# Nanobody mutations at a thioredoxin interface

Target, thioredoxin: MALEITDATFDEVVLKSDKPVVVDFWAAWCGPCRMVGPIIEEVSAEYDGKAVVGKVDVDANQEFAAKYGVRNIPTVLVFKNGEIVNRQVGVSPKKVYTDAIDAVL

Starting nanobody, numbered sequentially along its chain: QVQLVESGGGLVQAGGSLRLSCTASGYTGPIDRFAWYRQAPGKERELVAAILKDLTTTYADSVKGRFTISRDNTKNTVSLQMDSLKPEDTAVYYCNAEVFDAEYGSMESFWGQGTQVTVSS

Structure prediction before any mutation:
Amino acid sequence: MALEITDATFDEVVLKSDKPVVVDFWAAWCGPCRMVGPIIEEVSAEYDGKAVVGKVDVDANQEFAAKYGVRNIPTVLVFKNGEIVNRQVGVSPKKVYTDAIDAVL
Amino acid sequence: QVQLVESGGGLVQAGGSLRLSCTASGYTGPIDRFAWYRQAPGKERELVAAILKDLTTTYADSVKGRFTISRDNTKNTVSLQMDSLKPEDTAVYYCNAEVFDAEYGSMESFWGQGTQVTVSS
């Protein structure tokens, strides 16, 4: 199950992680976000122990969406060693996300 | 590109009222979501109220019963009626518009420049 990531937890969960981290920036009112959410949950289950998979609700958590220039939701960022290594804007097939993780495992 | 023009900020005594207004231009369809956010000095920006195209509303707990968001879809205008104002409502208030972007299958966010609201005790 994908983690809930907040402004308070982002540094520890995402930036200090020793694994790749997939972050889904979303909001409940966002129609396209509801298409990505189930895909992100599948990825979370498949990569348990290999990657951290989490979600940031941008209505409640503004800091890191602003820092990383997230002007569109959904946006999925993949982090490795505290740095962005992949950015996907909008709805993408599951393979796009799994390929991005595999590239930095 | 969507452009947002805000008005209605100012200085008001505690217990008073203000009405903020924001008009979106540069877009021919109705805006999918309008929202008001605020940022007080030294604090993070927070959602105050939002209203969808179908007029569904959301309010922060701190403003429920005191603030009312409304919109005019024909003019793409959003308003925030702020009643029973408190000193803790002092902040810069930002108009936000979210628009569906079919190219990416995403909601794109646009922001106004902000308007200062100051509530004196």

All structures here were predicted, and every binding outcome was computed from them rather than measured.

## CDR1 and CDR3 around the target's Trp29 and Arg71

The first mutant was Glu98Tyr/Met107Gly, both in the nanobody's CDR3. Glu98 had rested against the target's Trp29, while Met107 covered Trp29, Cys30 and Pro32 and hydrogen-bonded backbone to backbone with Ile73. Predicted affinity fell relative to the starting design, which remained the incumbent. Tyr98 added contact with the target's Ile73, and Gly107 kept the backbone bond and made another to Asn72. The methionine's packing was gone, however, a plausible cause, as were the contacts of the nanobody's Tyr104 and Ser106.

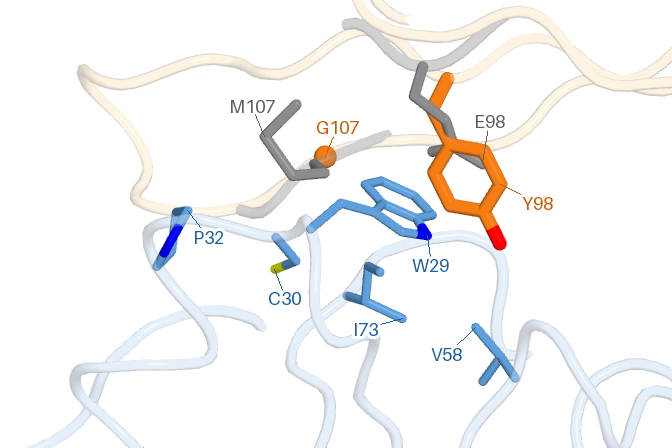
Met107Gly and Glu98Tyr near the target's Trp29, Cys30, Pro32 and Ile73, with old side chains gray, new ones orange and target residues blue. Throughout, dashed lines are the polar contacts of just the one model drawn; the text follows the consensus of the predictions, so the two can differ.

Arg33Gln replaced a CDR1 arginine that lay against the target's Trp29 and formed a salt bridge with Asp59. This mutant underperformed badly in silico, and the complex could not be modelled reliably. Glutamine is polar but neutral, so the missing charge pair was a likely reason.

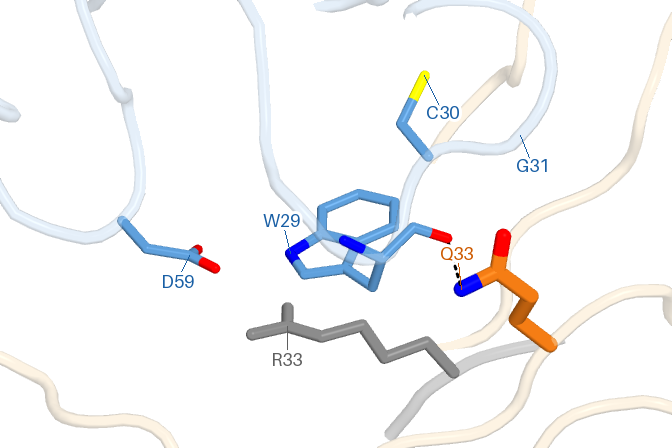
Arg33Gln beside the target's Trp29 and Asp59.

Tyr104Phe/Glu108Asp altered a tyrosine touching the target's Val89 and a glutamate that paired with Arg71 and leaned on Asn72. Predicted affinity decreased. With the binding geometry uncertain, neither the lost hydroxyl nor the shorter acid could be singled out.

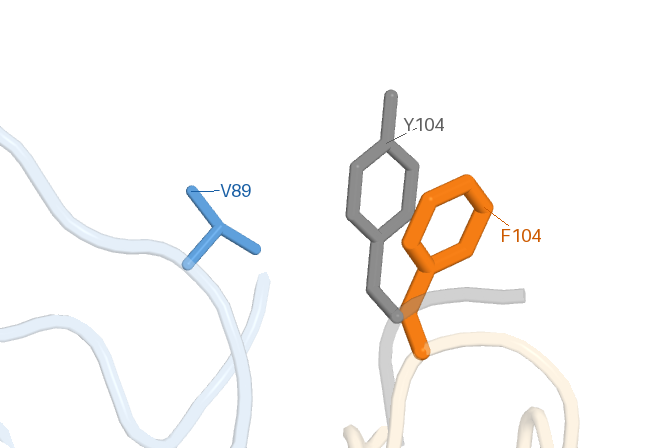
Tyr104Phe next to the target's Val89.

Glu108Leu changed that glutamate alone, removing the charge that paired with the target's Arg71. Predicted affinity rose, and this mutant became the incumbent. Leu108 lay against the target's Arg71 and Asn72. Elsewhere, the nanobody's Asp101 gained a hydrogen bond to Asn72 and Ser109 a further one to Arg71, although Phe100 left Pro32. An exposed salt bridge often contributes little because water competes for both charges, so nonpolar contact along the arginine may have been worth more.

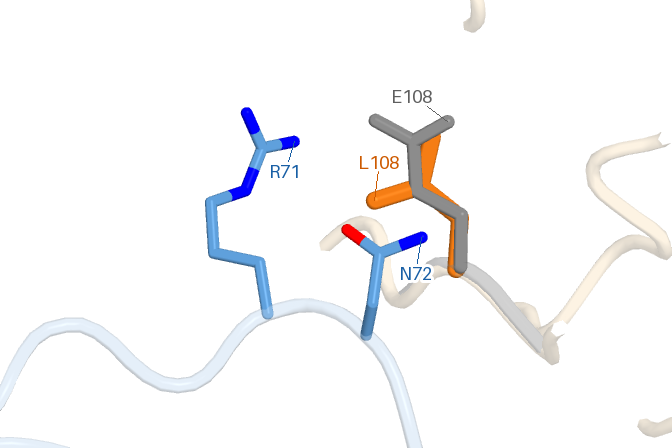
Glu108Leu with the target's Arg71 and Asn72.

Met107Gln put an amide in place of the methionine covering the target's Trp29, Cys30 and Pro32. Against the new incumbent, predicted affinity fell. Gln107 kept the backbone bond to the target's Ile73 and still reached Trp29 and Cys30, but not Pro32. Like the earlier glycine, it suggested that this patch favored a long nonpolar side chain.

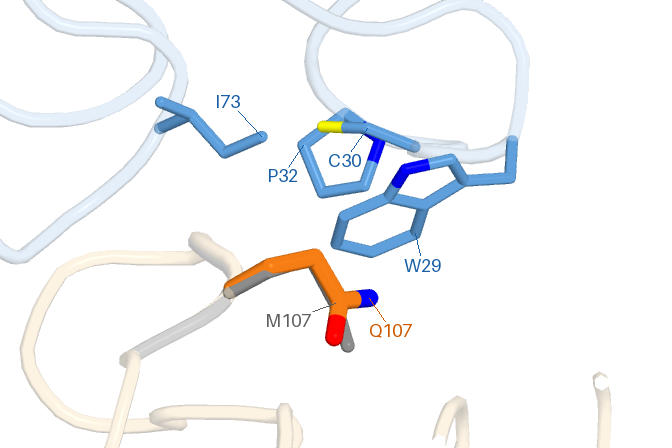
Met107Gln among the target's Trp29, Cys30, Pro32 and Ile73.

In Leu108Phe/Ser109Arg, the outgoing leucine had contacted the target's Arg71 and Asn72, and the serine had made backbone hydrogen bonds with Arg71. The pair underperformed in silico. Arg109 reached the target's Val58 and Arg71 and hydrogen-bonded to Gln62, but one of the serine's bonds disappeared, and Phe108 touched only Asn72. The new contacts may not have made up for a poorer fit along Arg71.

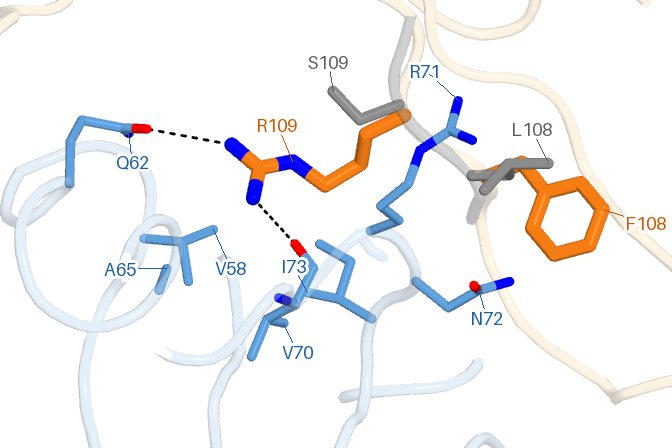
Ser109Arg and Leu108Phe near the target's Val58, Gln62, Arg71 and Asn72.

## Contacts with the target's Trp29, Asp59, Arg71 and Val89

Leu52Trp/Tyr104Asn changed a CDR2 leucine touching the target's Trp29 and the tyrosine on Val89. Predicted affinity decreased sharply, and no dependable arrangement emerged. Crowding by the tryptophan or loss of the tyrosine ring could each have been responsible.

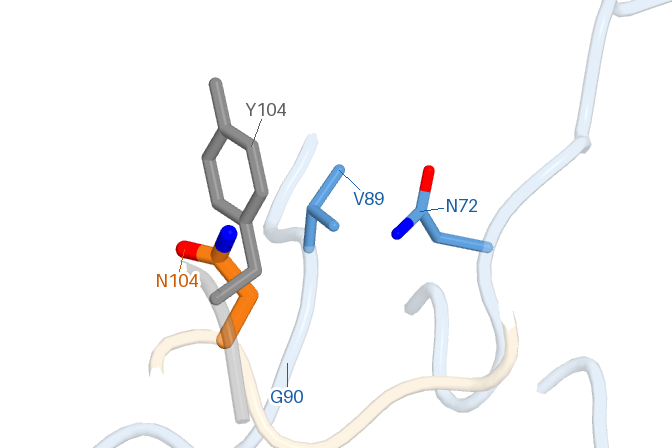
Tyr104Asn, laid onto the earlier design's pose, near the target's Asn72, Val89 and Gly90.

Arg33Val/Leu108Asn replaced the arginine engaging the target's Trp29 and Asp59, along with the leucine against Arg71 and Asn72. Predicted affinity fell steeply. The nanobody's placement was uncertain, and this mutant alone could not separate the two effects.

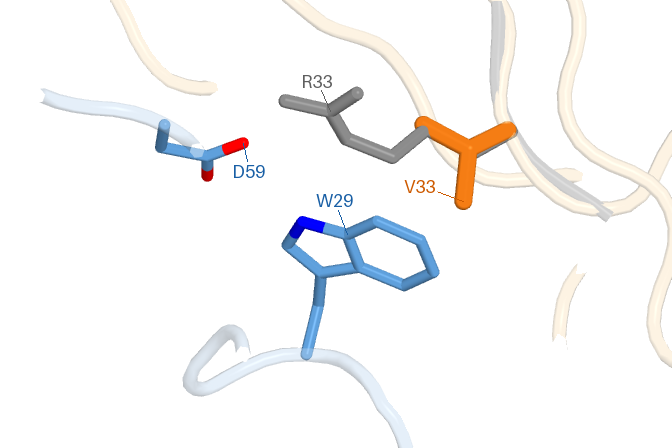
Arg33Val, laid onto the earlier design's pose, beside the target's Trp29 and Asp59.

Arg33Val was then made by itself, at the same contact with the target's Trp29 and Asp59. It too underperformed by a wide margin in silico, without a trustworthy model. This mutation was therefore enough to account for the preceding result, probably because valine had neither the reach nor the charge of arginine.

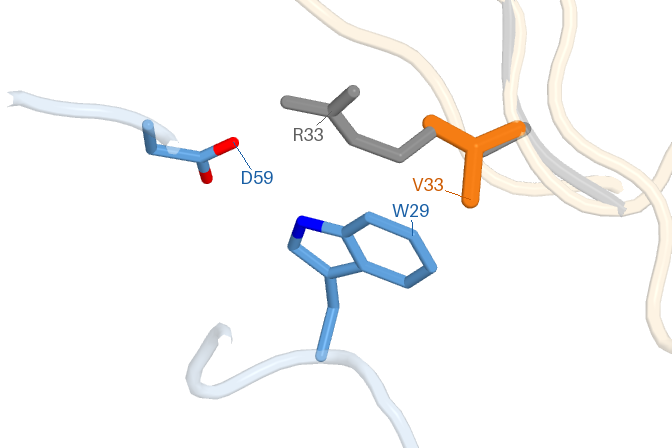
The single mutation Arg33Val, superimposed on the earlier design's pose, with the target's Trp29 and Asp59.

Phe110Leu affected a CDR3 residue that only grazed the target's Arg71. Predicted affinity decreased. Leu110 made no persistent contact with the target, and the neighboring Ser109 lost one of its bonds to Arg71. The aromatic ring may have helped hold this stretch of the nanobody in position.

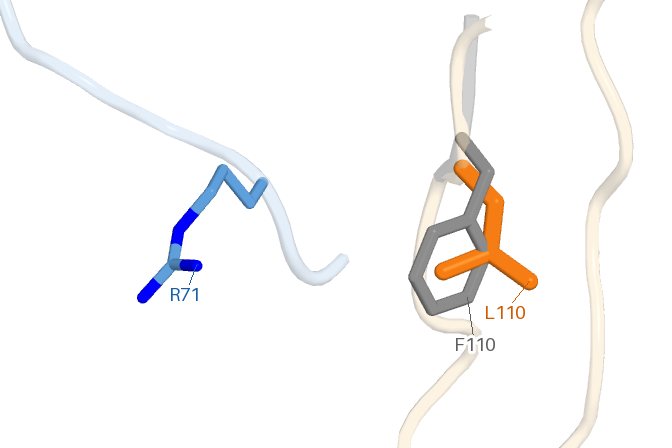
Phe110Leu near the target's Arg71.

Pro30Ala/Ser109Thr combined a CDR1 position that had no regular target contact with the serine bonded to the target's Arg71. Predicted affinity was essentially unchanged, and the Glu108Leu design remained the incumbent. Ala30 stayed clear of the target, while Thr109 kept the hydrogen bonds and added packing against Arg71. Bonds made through the backbone could presumably survive such a modest change of side chain.

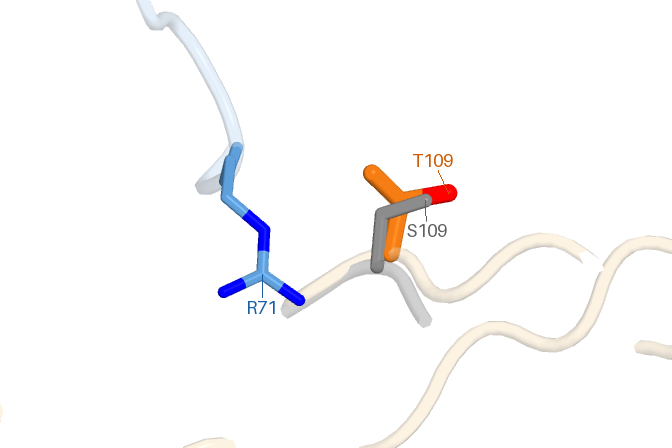
Ser109Thr against the target's Arg71.

## CDR3 from the target's Pro32 to its Ile73

Gly105Tyr/Ser109Ala changed a glycine that lightly brushed the target's Pro32, Gly90 and Val91, plus the serine bonded to Arg71. Predicted affinity increased greatly, and both mutations joined Leu108 in the incumbent. Tyr105 lay across the target's Pro32, Met35 and Val91, Ala109 preserved the bonds to Arg71, and the nanobody's Phe100 returned to Pro32. Covering nonpolar surface that glycine had left open seemed the likeliest explanation, though neither mutation was tested alone.

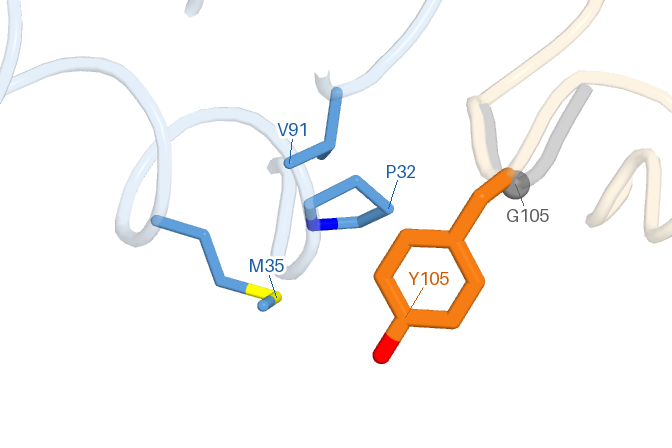
Gly105Tyr beside the target's Pro32, Met35 and Val91.

Phe100Tyr/Asp101Gly altered the ring on the target's Pro32 and the aspartate hydrogen-bonded to Asn72. A large fall in predicted affinity followed, and the docking became unreliable. Glycine removed a bonding side chain and may have loosened the loop, but the added hydroxyl could also have contributed.

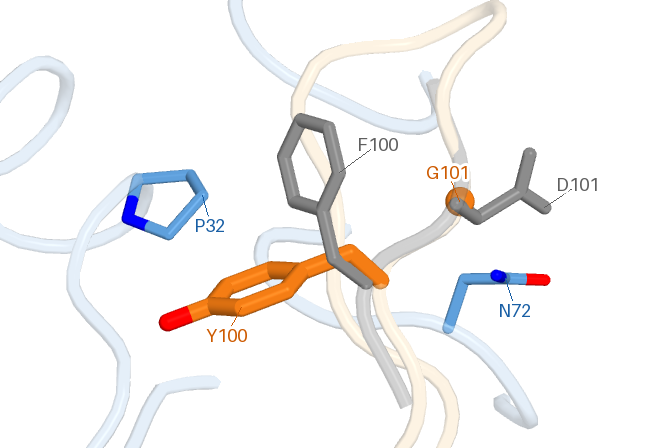
Phe100Tyr and Asp101Gly with the target's Pro32 and Asn72.

Glu98Tyr/Phe110Tyr revisited the glutamate against the target's Trp29 and the phenylalanine at the edge of Arg71. This mutant strongly outperformed the incumbent in silico and replaced it. Tyr98 contacted the target's Trp29 and Ile73, whereas Tyr110 remained peripheral. The nanobody's Tyr37 bonded to the backbone of Asp59, Ala109 settled against Arg71 and Trp111 met Gln62, while Phe100 lost Pro32. An aromatic ring plausibly suited this nonpolar spot better than an acid, although Tyr110 may have shared in the gain. The result also suggested that Met107Gly had been the liability in the first mutant.

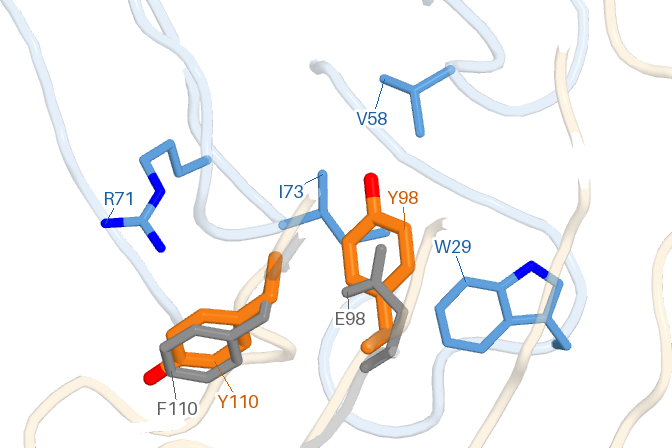
Glu98Tyr and Phe110Tyr near the target's Trp29, Val58, Arg71 and Ile73.

Tyr98Ile/Tyr105Phe replaced the tyrosine on the target's Trp29 and Ile73 and the one that by then made steady contact only with Val91. Predicted affinity fell a long way. Phe105 touched the target's Pro32, Met35 and Val91, but Ile98 no longer reached Ile73. The nanobody's Tyr37, Leu52 and Ala109 also lost contacts, with Asp59, Trp29 and Arg71 respectively. The shorter, branched isoleucine may have unsettled the interface, though a role for the hydroxyl at 105 could not be excluded.

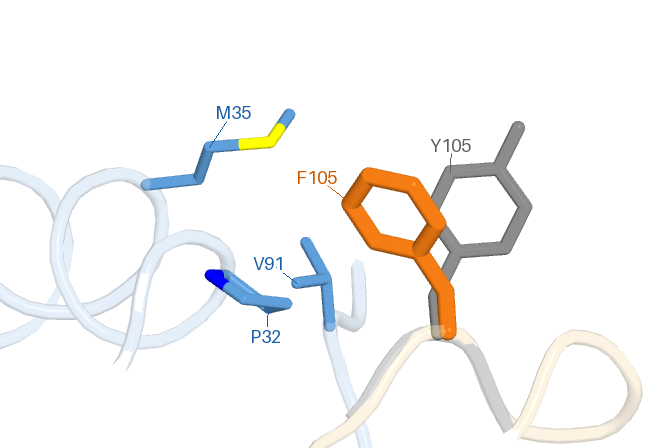
Tyr105Phe by the target's Pro32, Met35 and Val91.

## Around the target's Asn72 and Trp29

Ser106Ile/Leu108Glu exchanged a serine hydrogen-bonded to the target's Asn72 and the leucine resting on Arg71 and Asn72. Predicted affinity decreased. Both new residues touched Asn72, but the glutamate did not regain its salt bridge. Despite some new packing elsewhere, the nanobody's Asp101, Tyr104 and Ala109 lost contacts. Losing the hydrogen bonds to Asn72 and the leucine's packing probably outweighed the additions.

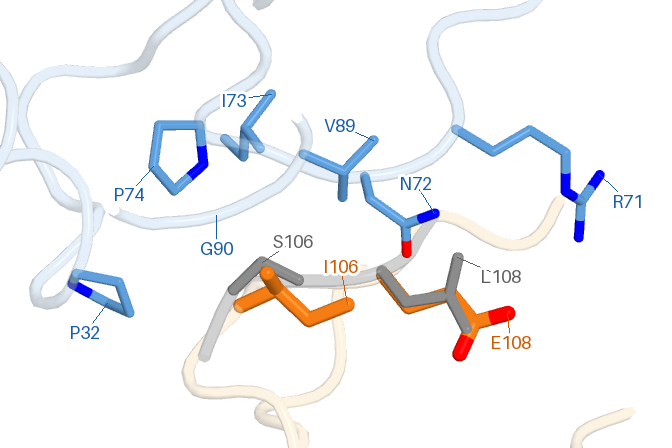
Ser106Ile and Leu108Glu near the target's Arg71, Asn72 and Ile73.

Tyr98Phe/Ala109Leu modified the ring on the target's Trp29 and Ile73 and the alanine bonded to and resting against Arg71. The mutant underperformed in silico. Phe98 kept its contacts and added the target's Val58, Leu109 retained those with Arg71, and the nanobody's Tyr37 gained a hydrogen bond to Gln62. These contacts did not explain the decline.

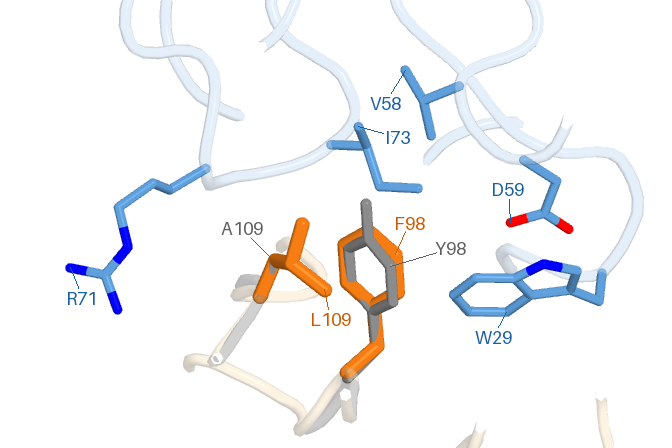
Tyr98Phe and Ala109Leu among the target's Trp29, Val58, Arg71 and Ile73.

Ser106Gly/Leu108Glu again replaced the serine bonded to the target's Asn72 and the leucine on Arg71 and Asn72. Predicted affinity fell. Both new residues merely skimmed the target, consistent with a lost hydrogen bond and lost packing. Because both Ser106 mutations came with Leu108Glu, the serine's own contribution remained uncertain.

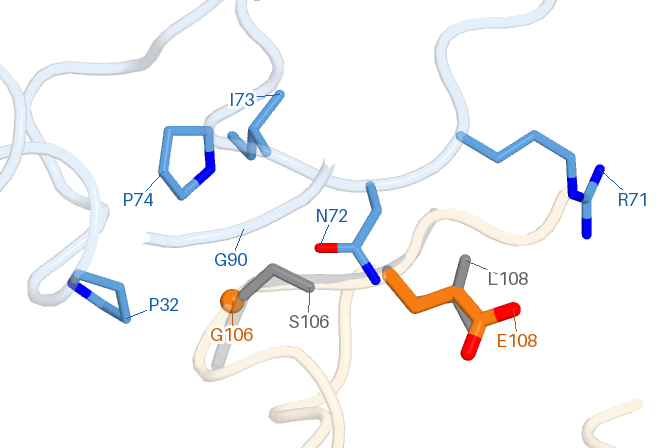
Ser106Gly and Leu108Glu near the target's Pro32, Arg71, Asn72 and Ile73.

Arg33Pro substituted the arginine that still lay against the target's Trp29 and paired with Asp59. Predicted affinity decreased drastically, leaving no credible model of the complex. Proline could have distorted the backbone, but the loss of a long, positive side chain was what it shared with glutamine and valine.

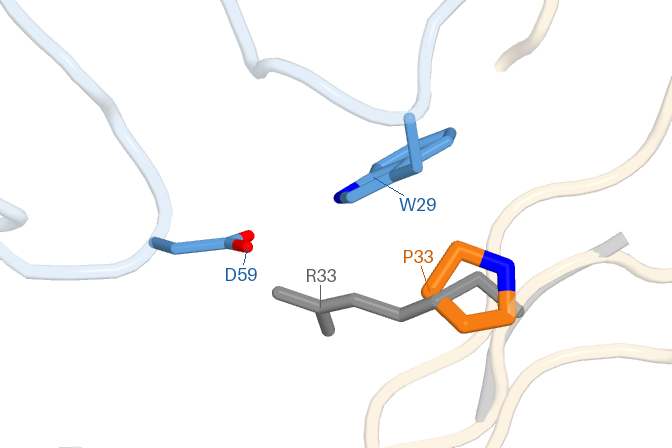
Arg33Pro, laid onto the earlier design's pose, with the target's Trp29 and Asp59.

## The assembled interface

The best design carried Glu98Tyr/Gly105Tyr/Glu108Leu/Ser109Ala/Phe110Tyr. Its interface was modelled with confidence, and its predicted affinity was far above that of the starting nanobody.

Final nanobody: QVQLVESGGGLVQAGGSLRLSCTASGYTGPIDRFAWYRQAPGKERELVAAILKDLTTTYADSVKGRFTISRDNTKNTVSLQMDSLKPEDTAVYYCNAYVFDAEYYSMLAYWGQGTQVTVSS

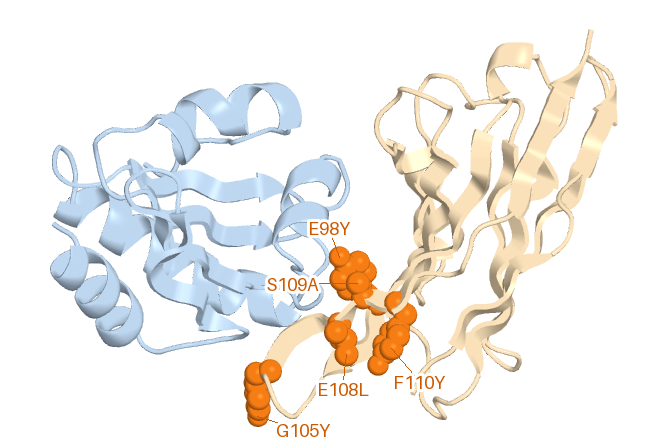
The whole final complex, with the target pale blue, the nanobody pale orange and side chains that differ from the start as orange spheres.

The predictions favored a binder that surrounded the target's Trp29 and paired a positive charge with its Asp59. The nanobody's Arg33 served both purposes, and every replacement tried was very costly. Met107 supplied a long nonpolar side chain over the target's Trp29, Cys30 and Pro32. The best designs also used aromatic rings, with Tyr105 on the target's Val91 and, finally, Tyr98 against Trp29 and Ile73, although each arrived with a second mutation.

Along the target's Arg71 to Ile73 loop, the predictions favored backbone hydrogen bonds from nanobody positions 107 and 109, leucine rather than an acid at 108, and an aromatic residue at 110. Small side chains were tolerated at 109, and the polar Asp101 and Ser106 bonded to the target's Asn72.

The clearest changes to avoid were removing Arg33, making position 107 polar and putting leucine at 110. Evidence from paired mutations also argued, less firmly, against bulky residues at 52 and 109 and against disturbing Phe100, Asp101, Tyr104 or Ser106.